# A nanobody against PaaC: review of the interface mutations

The starting design is a nanobody that lies across a helix and the following loop of PaaC, a subunit of bacterial phenylacetate-CoA oxygenase. Structures and outcomes here are all model predictions, with no binding measurements behind them.

Target sequence: MSTPLFSYLLRHGDNALILAQQLAAWTGKGPILEEDLALANVSLDLLGEARLWLSLAGELEGRGRDEDALAMRRDAAEFRNLLLVEQPNGDFADTMVRQFLFDAWHLPLMRALTRSSDTRIAEIARGTAKEAAYHLERSREWVIRLGDGTEESHQRSAAALNRLWPYTGELFESDAIEAELASEGLATDPAVLRLPWRTTVLDTLAEATLDLPMDAWMQSGGRSGRHGEHLSYLLGEMQYLERLHPGLKW

Starting nanobody: QVQLQESGGGLVQAGGSLRLSCAASGSLSDIDAMGWYRQAPGKEREFVAGIENDGRTNYADSVKGRFTISRDNAKNTVYLQMNSLKPEDTAVYYCAVIAPTRTSRSSSTRTYGLYWGQGTQVTVSS

Predicted starting complex, target first:
């Protein structure tokens, strides 16, 4: 249906969009006011990133769908986000561990994409990499604080890590889309990110006094449109008015 | 204790070649992965190349085609062949090893350790 490049841009846009929506749900519910503000800022950064990727995707598609149409008028099967980002918020430990596992991948990916042969991709990645660096710094510090905190915060963060671990293998999968774009210099092979990611994760977990989870059957398919039930709930909330009144302008 | 010994750094002219090596010794069992990172003055440490226990290799885009990683499993040694060197390759190069740690509770939980070498300077003159 779509070109490999269009699908690739949707993957990045949809990751950022879904994660932004997840973090926005924390408004007014964070453990302290300062953290409410930080979560809102990370959510806004991710929303801004999503708009850039989806706007470029819409231009390349050439079917008159701008970033708002792509965000608000696609069903779950058309979304190309990682399964990791659609996992439920859970408690604060679940959200921070999910963010850390994503940020540890997202930052080196954006840094690699600054060297894309497509100058539009490189420009988006350059701006995004600055934000991603701050996101990783905060999420890493939270994982350390929760893991090396109280007995309760340690147990919650360890449980979160075990629940989320099966969704980390998809980060590094190289499929035909990823391989083709990497061979053309438009993107990077995701497999190259595995060792840098694992290095950051091991370093952080050691400081957090958390054990690396046991090997698990890794889950995948989000980047090709196979999602869990929670994504459908997220889209229902996000897209409610558009579904009732198609074409309604905001 | 796990010990990593890097060697092979030095000064080389642009376009030249160097070969780094890193030997792992001590209480290591079943090395999971070995690799190289580098850190230039005032910059963050960055991934250069890695090799996993099944032989898969990965390279940073900035070195792909110029650098080759290999390992000798019998010696627990990793090598980095660096060709067509550029001034921007100037950095301290660090060996990194990922291996299981030994614990009294290893029966139900696998824990991995990350071990770093002391680093070796590579300087590429223009």
């Amino acid at each position: 249906m779509s070109t490999p490049l269009f699908s690739y841009l949707l993957r990045h846009g949809d990751n950022a969009l879904i994660l932004a929506q997840q973090l926005a749900a924390w408004t007014g519910k964070g453990p302290i006011l300062e953290e409410d503000l930080a979560l809102a800022n990370v959510s806004l950064d991710l929303l801004g990133e999503a708009r850039l990727w989806l706007s470029l995707a819409g231009e390349l598609e050439g079917r008159g769908r701008d970033e708002d149409a792509l965000a608000m008028r696609r069903d779950a099967a058309e979304f190309r986000n990682l399964l990791l980002v659609e996992q439920p918020n859970g408690d604060f430990a679940d959200t921070m561990v999910r963010q850390f596992l994503f940020d540890a991948w997202h930052l080196p990916l954006m840094r690699a994409l600054t060297r894309s042969s497509d100058t539009r991709i490189a420009e988006i990645a350059r701006g995004t990499a600055k934000e991603a660096a701050y996101h990783l710094e905060r999420s890493r510090e939270w994982v350390i604080r929760l893991g090396d905190g109280t007995e309760e915060s340690h147990q919650r963060s360890a449980a979160a890590l075990n629940r989320l671990w099966p969704y980390t293998g998809e980060l590094f999968e190289s499929d035909a889309i990823e391989a083709e774009l990497a061979s053309e210099g438009l993107a990077t092979d995701p497999a190259v990110l595995r060792l840098p990611w694992r290095t950051t994760v091991l370093d952080t977990l050691a400081e957090a006094t958390l054990d690396l989870p046991m090997d698990a059957w890794m889950q995948s398919g989000g980047r090709s449109g196979r999602h869990g039930e929670h994504l459908s709930y997220l889209l229902g909330e996000m897209q409610y008015l558009e579904r009732l009144h198609p074409g309604l302008k905001w | 204790q796990v010990q990593l010994q890097e060697s092979g750094g030095g000064l080389v002219q642009a376009g030249g070649s160097l070969r780094l090596s890193c030997a792992a010794s001590g209480s290591l069992s079943d090395i999971d992965a070995m690799g190289w990172y580098r850190q230039a003055p005032g910059k963050e440490r960055e991934f250069v190349a890695g090799i996993e226990n099944d032989g898969r290799t990965n390279y940073a885009d900035s070195v792909k085609g110029r650098f080759t990683i290999s390992r000798d499993n019998a010696k627990n040694t990793v090598y980095l062949q660096m060709n067509s060197l550029k001034p921007e390759d100037t950095a301290v190069y660090y060996c990194a090893v990922i291996a299981p740690t030994r614990t009294s509770r290893s029966s139900s939980t696998r824990t991995y350790g990350l071990y770093w070498g002391q680093g070796t300077q590579v300087t590429v003159s223009s």

Numbering is sequential along each chain and follows no antibody scheme. The nanobody's framework residues Y37, F47 and W116 cover target L195, P196 and T199. Its D32, E44 and E52 form salt bridges with target R198, R111 and R194, respectively, while CDR3 reaches target L202, D211 and L212. Each variant is compared with the parent sequence, the best design up to that point, and all mutations are in the nanobody.

## 1. G50A, E52S, R110I, Y112F

This variant comes out far behind in the prediction, with no reliable pose. In CDR2, serine cannot keep E52's salt bridge to target R194, and alanine adds bulk beside target L195. In CDR3, R110 only grazes the target, while Y112 loses its hydroxyl near target L202 and L212. The damage cannot be assigned to any one mutation.

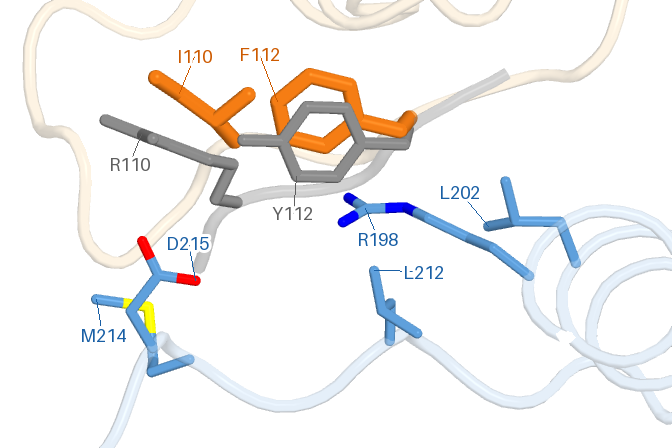
Y112F and R110I laid onto the parent's pose near target L202, L212 and M214, with old side chains gray, new ones orange and target residues blue. Throughout, dashed lines are the polar contacts of just the one model drawn; only those that persist from model to model count as bonds in the text.

## 2. I51Y, E52D, Y59F, L114Q

The prediction puts this set far behind, without a trustworthy pose. CDR2 residues I51 and Y59 have little direct contact to lose. Aspartate shortens the reach toward target R194, and glutamine puts a polar amide where L114 rests against target T199. Either could contribute.

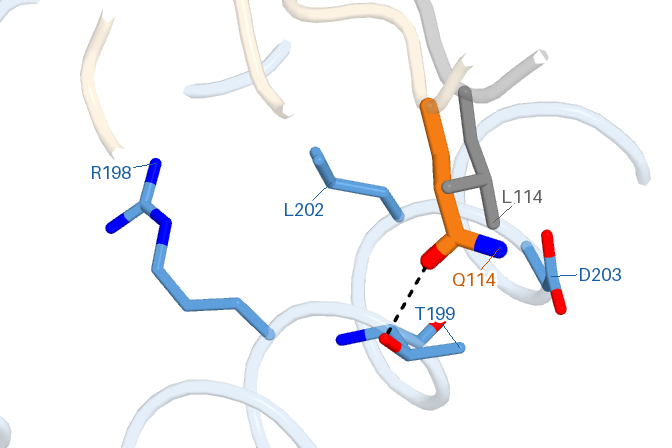
L114Q with target R198, T199, L202 and D203.

## 3. S104Y, R110V

These CDR3 mutations come out far ahead and are carried forward. S104 has no lasting contact, whereas tyrosine lies against target A206, T209 and L210 and hydrogen-bonds through its backbone to target D211. V110 only brushes target M214. Nanobody R105 also gains a salt bridge to target E151 and a hydrogen bond to the target's G147 backbone. The added aromatic packing plausibly helps, though the two mutations are not separated.

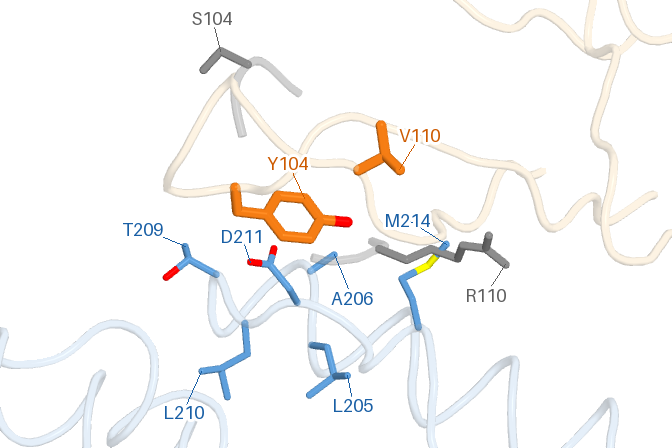
S104Y and R110V near target A206, T209, L210 and M214, with the old binder laid onto the new pose.

## 4. D32E, Y104N, S107T, S108G

The variant is plainly ahead and becomes the parent sequence. In CDR1, the longer E32 keeps the salt bridge to target R198 and adds packing against it. N104 gives up the tyrosine's contacts, and T107, like the serine, makes no steady ones.

The pose shifts. Nanobody R105 loses its bonds to target G147 and D148, but G108 and V110 now form backbone-to-backbone hydrogen bonds with target M214 and L212, respectively. Nanobody T103 moves from target D211 onto M214, and T109 meets target L212. Glycine's flexibility may permit this pairing with the target loop.

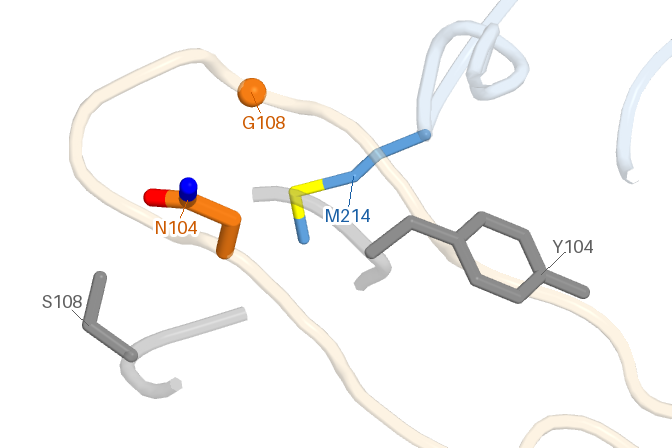
Y104N and S108G beside target M214, with the old binder laid onto the new pose.

## 5. E32D, N104K

Together these fall far behind. D32 keeps the salt bridge to target R198 but loses the packing. K104 gains a salt bridge to target D211, yet nanobody T103, G108 and T109 lose their hold on target L212 and M214. The new charge pair apparently cannot compensate.

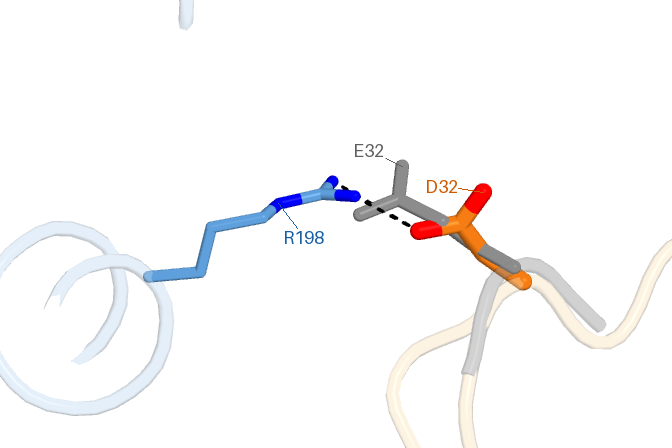
E32D beside target R198.

## 6. E32T, M34W, T111Y, Y112R

The result is far behind the parent, and no dependable pose emerges. Threonine removes the charge facing target R198, and tryptophan may crowd the edge of target L195. In CDR3, tyrosine replaces T111's hydrogen-bonding side chain at target D211, while arginine brings charge to the hydrophobic site Y112 occupies at target L202 and L212.

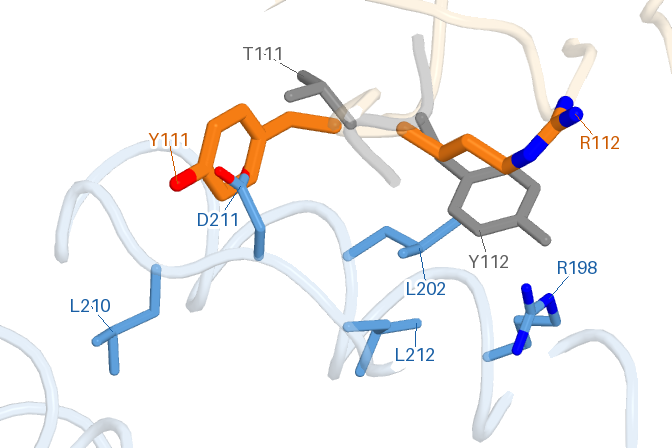
Y112R and T111Y laid onto the parent's pose near target L202, D211 and L212.

## 7. E52L, G108T

This pair comes out about level, and the parent sequence stays. L52 trades the salt bridge to target R194 for hydrophobic contact with target A191 and V192, while T108 loses the backbone bond to target M214. In a shifted pose, nanobody R56 hydrogen-bonds to target S174 and E32 packs against target R194, but E44 parts from target R111. Gains and losses seem to cancel, so an acid at position 52 is not indispensable.

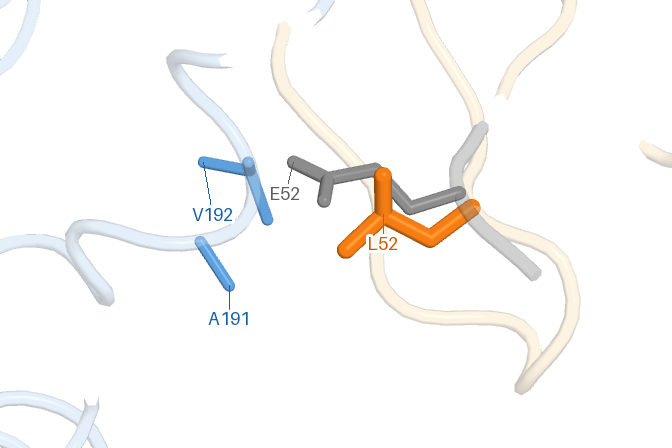
E52L beside target A191 and V192, with the old binder laid onto the new pose.

## 8. L28I, N58E, V110T, T111R

The prediction places this variant far behind. Position 28 stays out of contact. E58 exchanges packing on target V192 for a salt bridge to target R194, and R111 in CDR3 forms one to target D211 while also contacting target T209. T110 keeps the backbone bond to target L212 but loses valine's packing on target M214. The contacts do not clearly explain so large a drop.

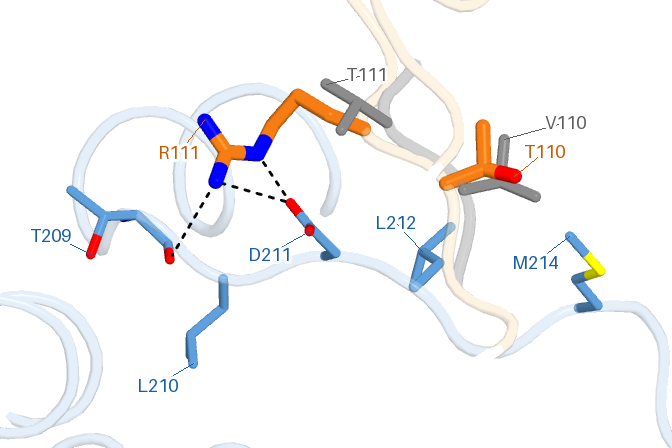
T111R and V110T with target T209, D211, L212 and M214.

## 9. T103S, V110A

Trimming these side chains leaves the design far behind. Both originally touch target M214. S103 loses that contact, and A110 only skims the loop, without the backbone bond to target L212. Neighbouring T109, T111 and Y112 lose contacts too, suggesting that the branched side chains help seat CDR3.

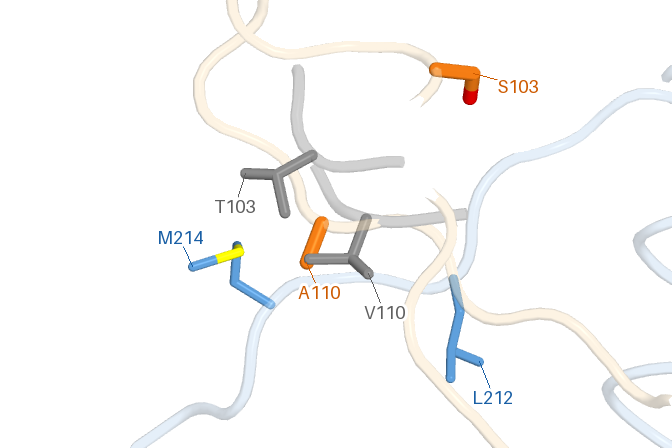
V110A and T103S beside target L212 and M214.

## 10. G108Y, L114D

This pair lands far behind, with no credible pose. Tyrosine adds a large ring where glycine's backbone meets target M214. Aspartate replaces a leucine lying against target T199 and D203, probably costing packing and setting like charges together.

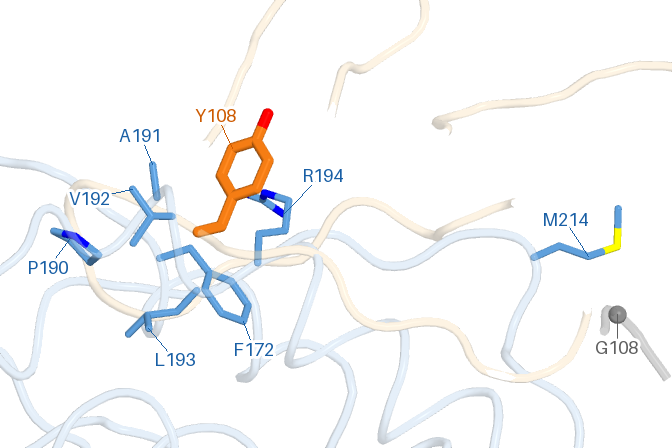
G108Y laid onto the parent's pose, with target F172, P190 through R194, and M214.

## 11. R56Y, L114A

The variant comes out far behind and cannot be placed with confidence. Replacing CDR2's R56 should relieve repulsion from target R194. Alanine, however, is probably too small to cover target T199 and D203 as L114 does, although the tyrosine may share the blame.

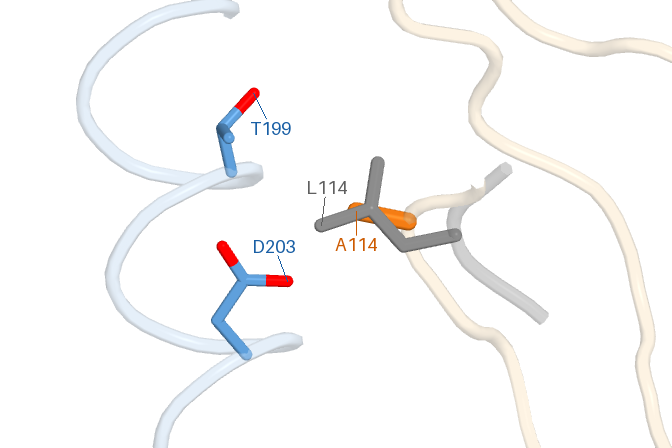
L114A with target T199 and D203.

## 12. E32D, V110R

Restoring these starting residues puts the design far behind. D32 again loses packing on target R198. R110 merely grazes target P213 through D215, without valine's packing or backbone bond. The CDR3 contacts lost in variant 5 disappear again, so the shared E32D may be involved.

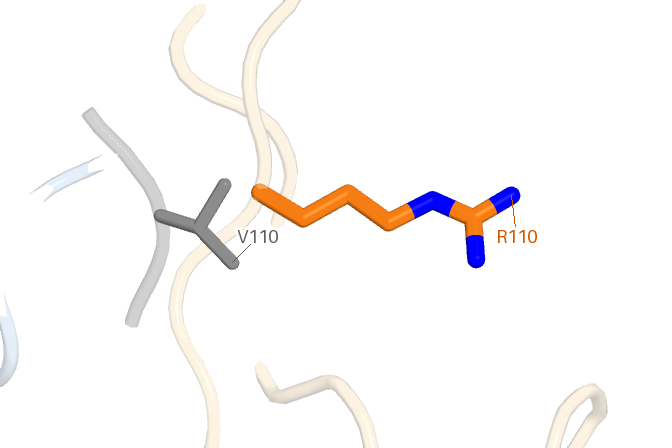
V110R with the old binder laid onto the new pose and no target residue close enough to draw.

## 13. G108T, L114I

Here the prediction falls far behind. I114 keeps leucine's contacts and adds target L202, and nanobody R105 finds target H154. But the backbone bonds from positions 108 and 110 to the target loop both vanish. Since G108T also appears in the level variant 7, its cost probably depends on the accompanying mutation.

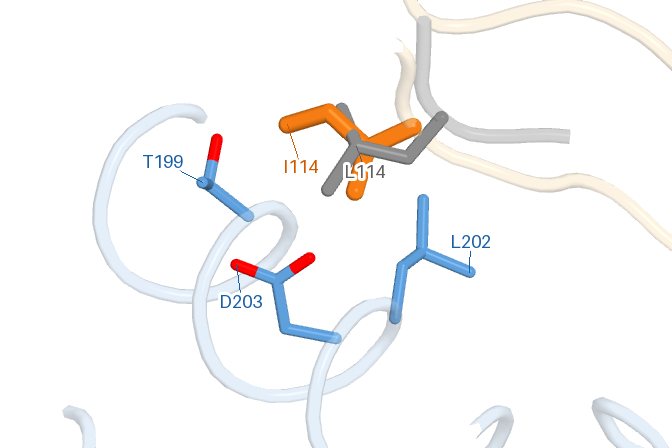
L114I with target T199, L202 and D203.

## 14. Y59F, Y112H

The parent stays far ahead of this pair. F59 grazes target V192 just as tyrosine does. The smaller, more polar H112 keeps target L212 but loses target L202, and nanobody T103 and T109 lose packing on the loop. Histidine is the likelier cause, as it no longer spans both leucines.

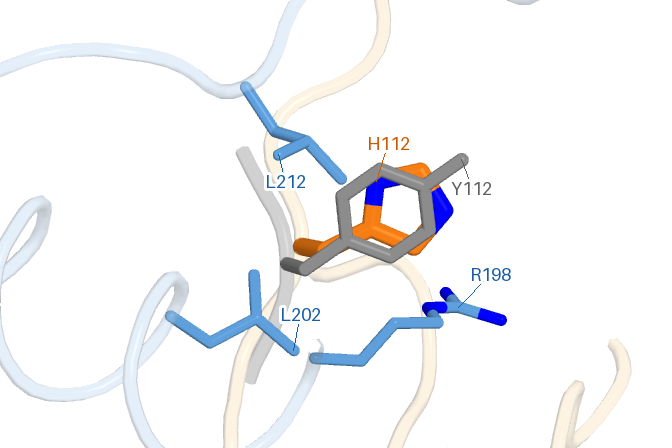
Y112H with target R198, L202 and L212.

## 15. G50N, T103A

This combination comes out far behind, with its pose unresolved. Asparagine may not fit where G50 lies near target L195, and alanine removes the threonine branch that touches target M214.

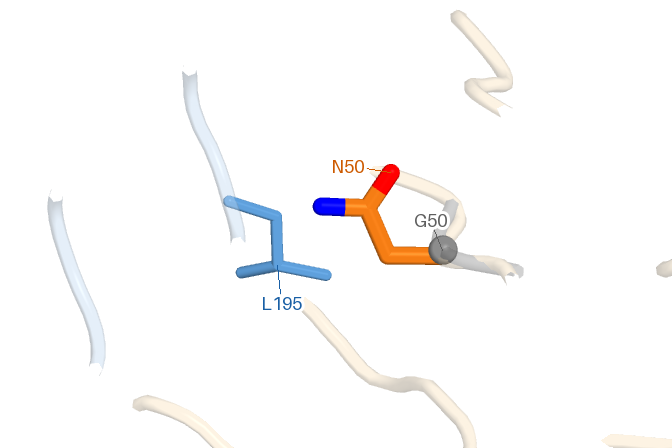
G50N laid onto the parent's pose beside target L195.

## 16. N53S, N58Y

These CDR2 mutations come out plainly ahead and are kept. Position 53 makes no steady contact before or after. N58 touches target V192, while tyrosine covers both V192 and A191. A broad ring suits this small hydrophobic patch and is the likelier source of the gain.

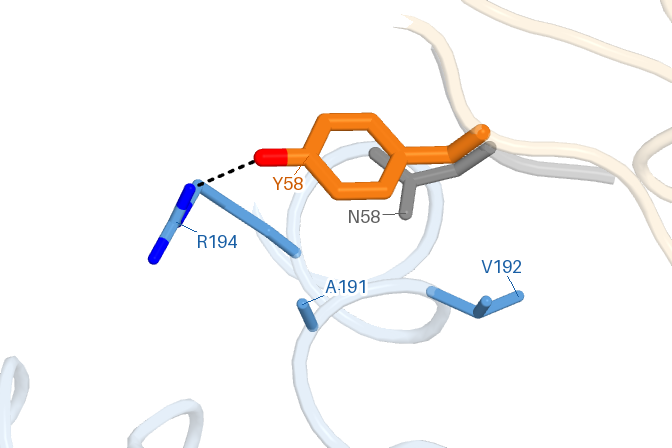
N58Y with target A191, V192 and R194.

## The final design and the target's preferences

Variant 16 is the best overall, far ahead of the start and with a confidently predicted interface. It carries D32E, N53S, N58Y, S104N, S107T, S108G and R110V.

Final nanobody: QVQLQESGGGLVQAGGSLRLSCAASGSLSDIEAMGWYRQAPGKEREFVAGIESDGRTYYADSVKGRFTISRDNAKNTVYLQMNSLKPEDTAVYYCAVIAPTRTNRSTGTVTYGLYWGQGTQVTVSS

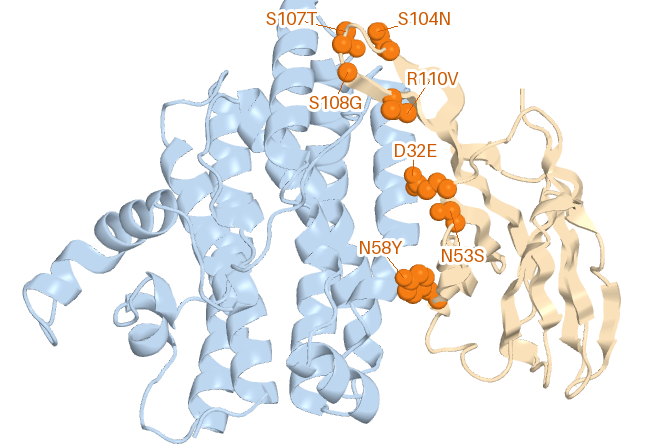
The final complex, with the target pale blue, the nanobody pale orange and side chains that differ from the start shown as orange spheres.

The predictions favor broad, mostly nonpolar cover on the target helix: nanobody Y58 on A191 and V192, F47 on L195 and P196, and Y37, L114 and W116 around T199. The Y112 ring spans target L202 and L212. Glutamates at nanobody positions 32, 44 and 52 meet target R198, R111 and R194, although leucine at 52 is tolerated in one shifted pose.

Along the target's D211 to M214 loop, the favored CDR3 combines backbone hydrogen bonds from G108 and V110 with compact, branched side chains at 103, 109, 110 and 111.

Because mutations always come in groups, the cautions are inferences. The predictions argue against shortening E32, enlarging G50, trimming T103 or V110, and making Y112 or L114 smaller or more polar. Variants that add a salt bridge to target D211 while losing packing on M214 also come out behind.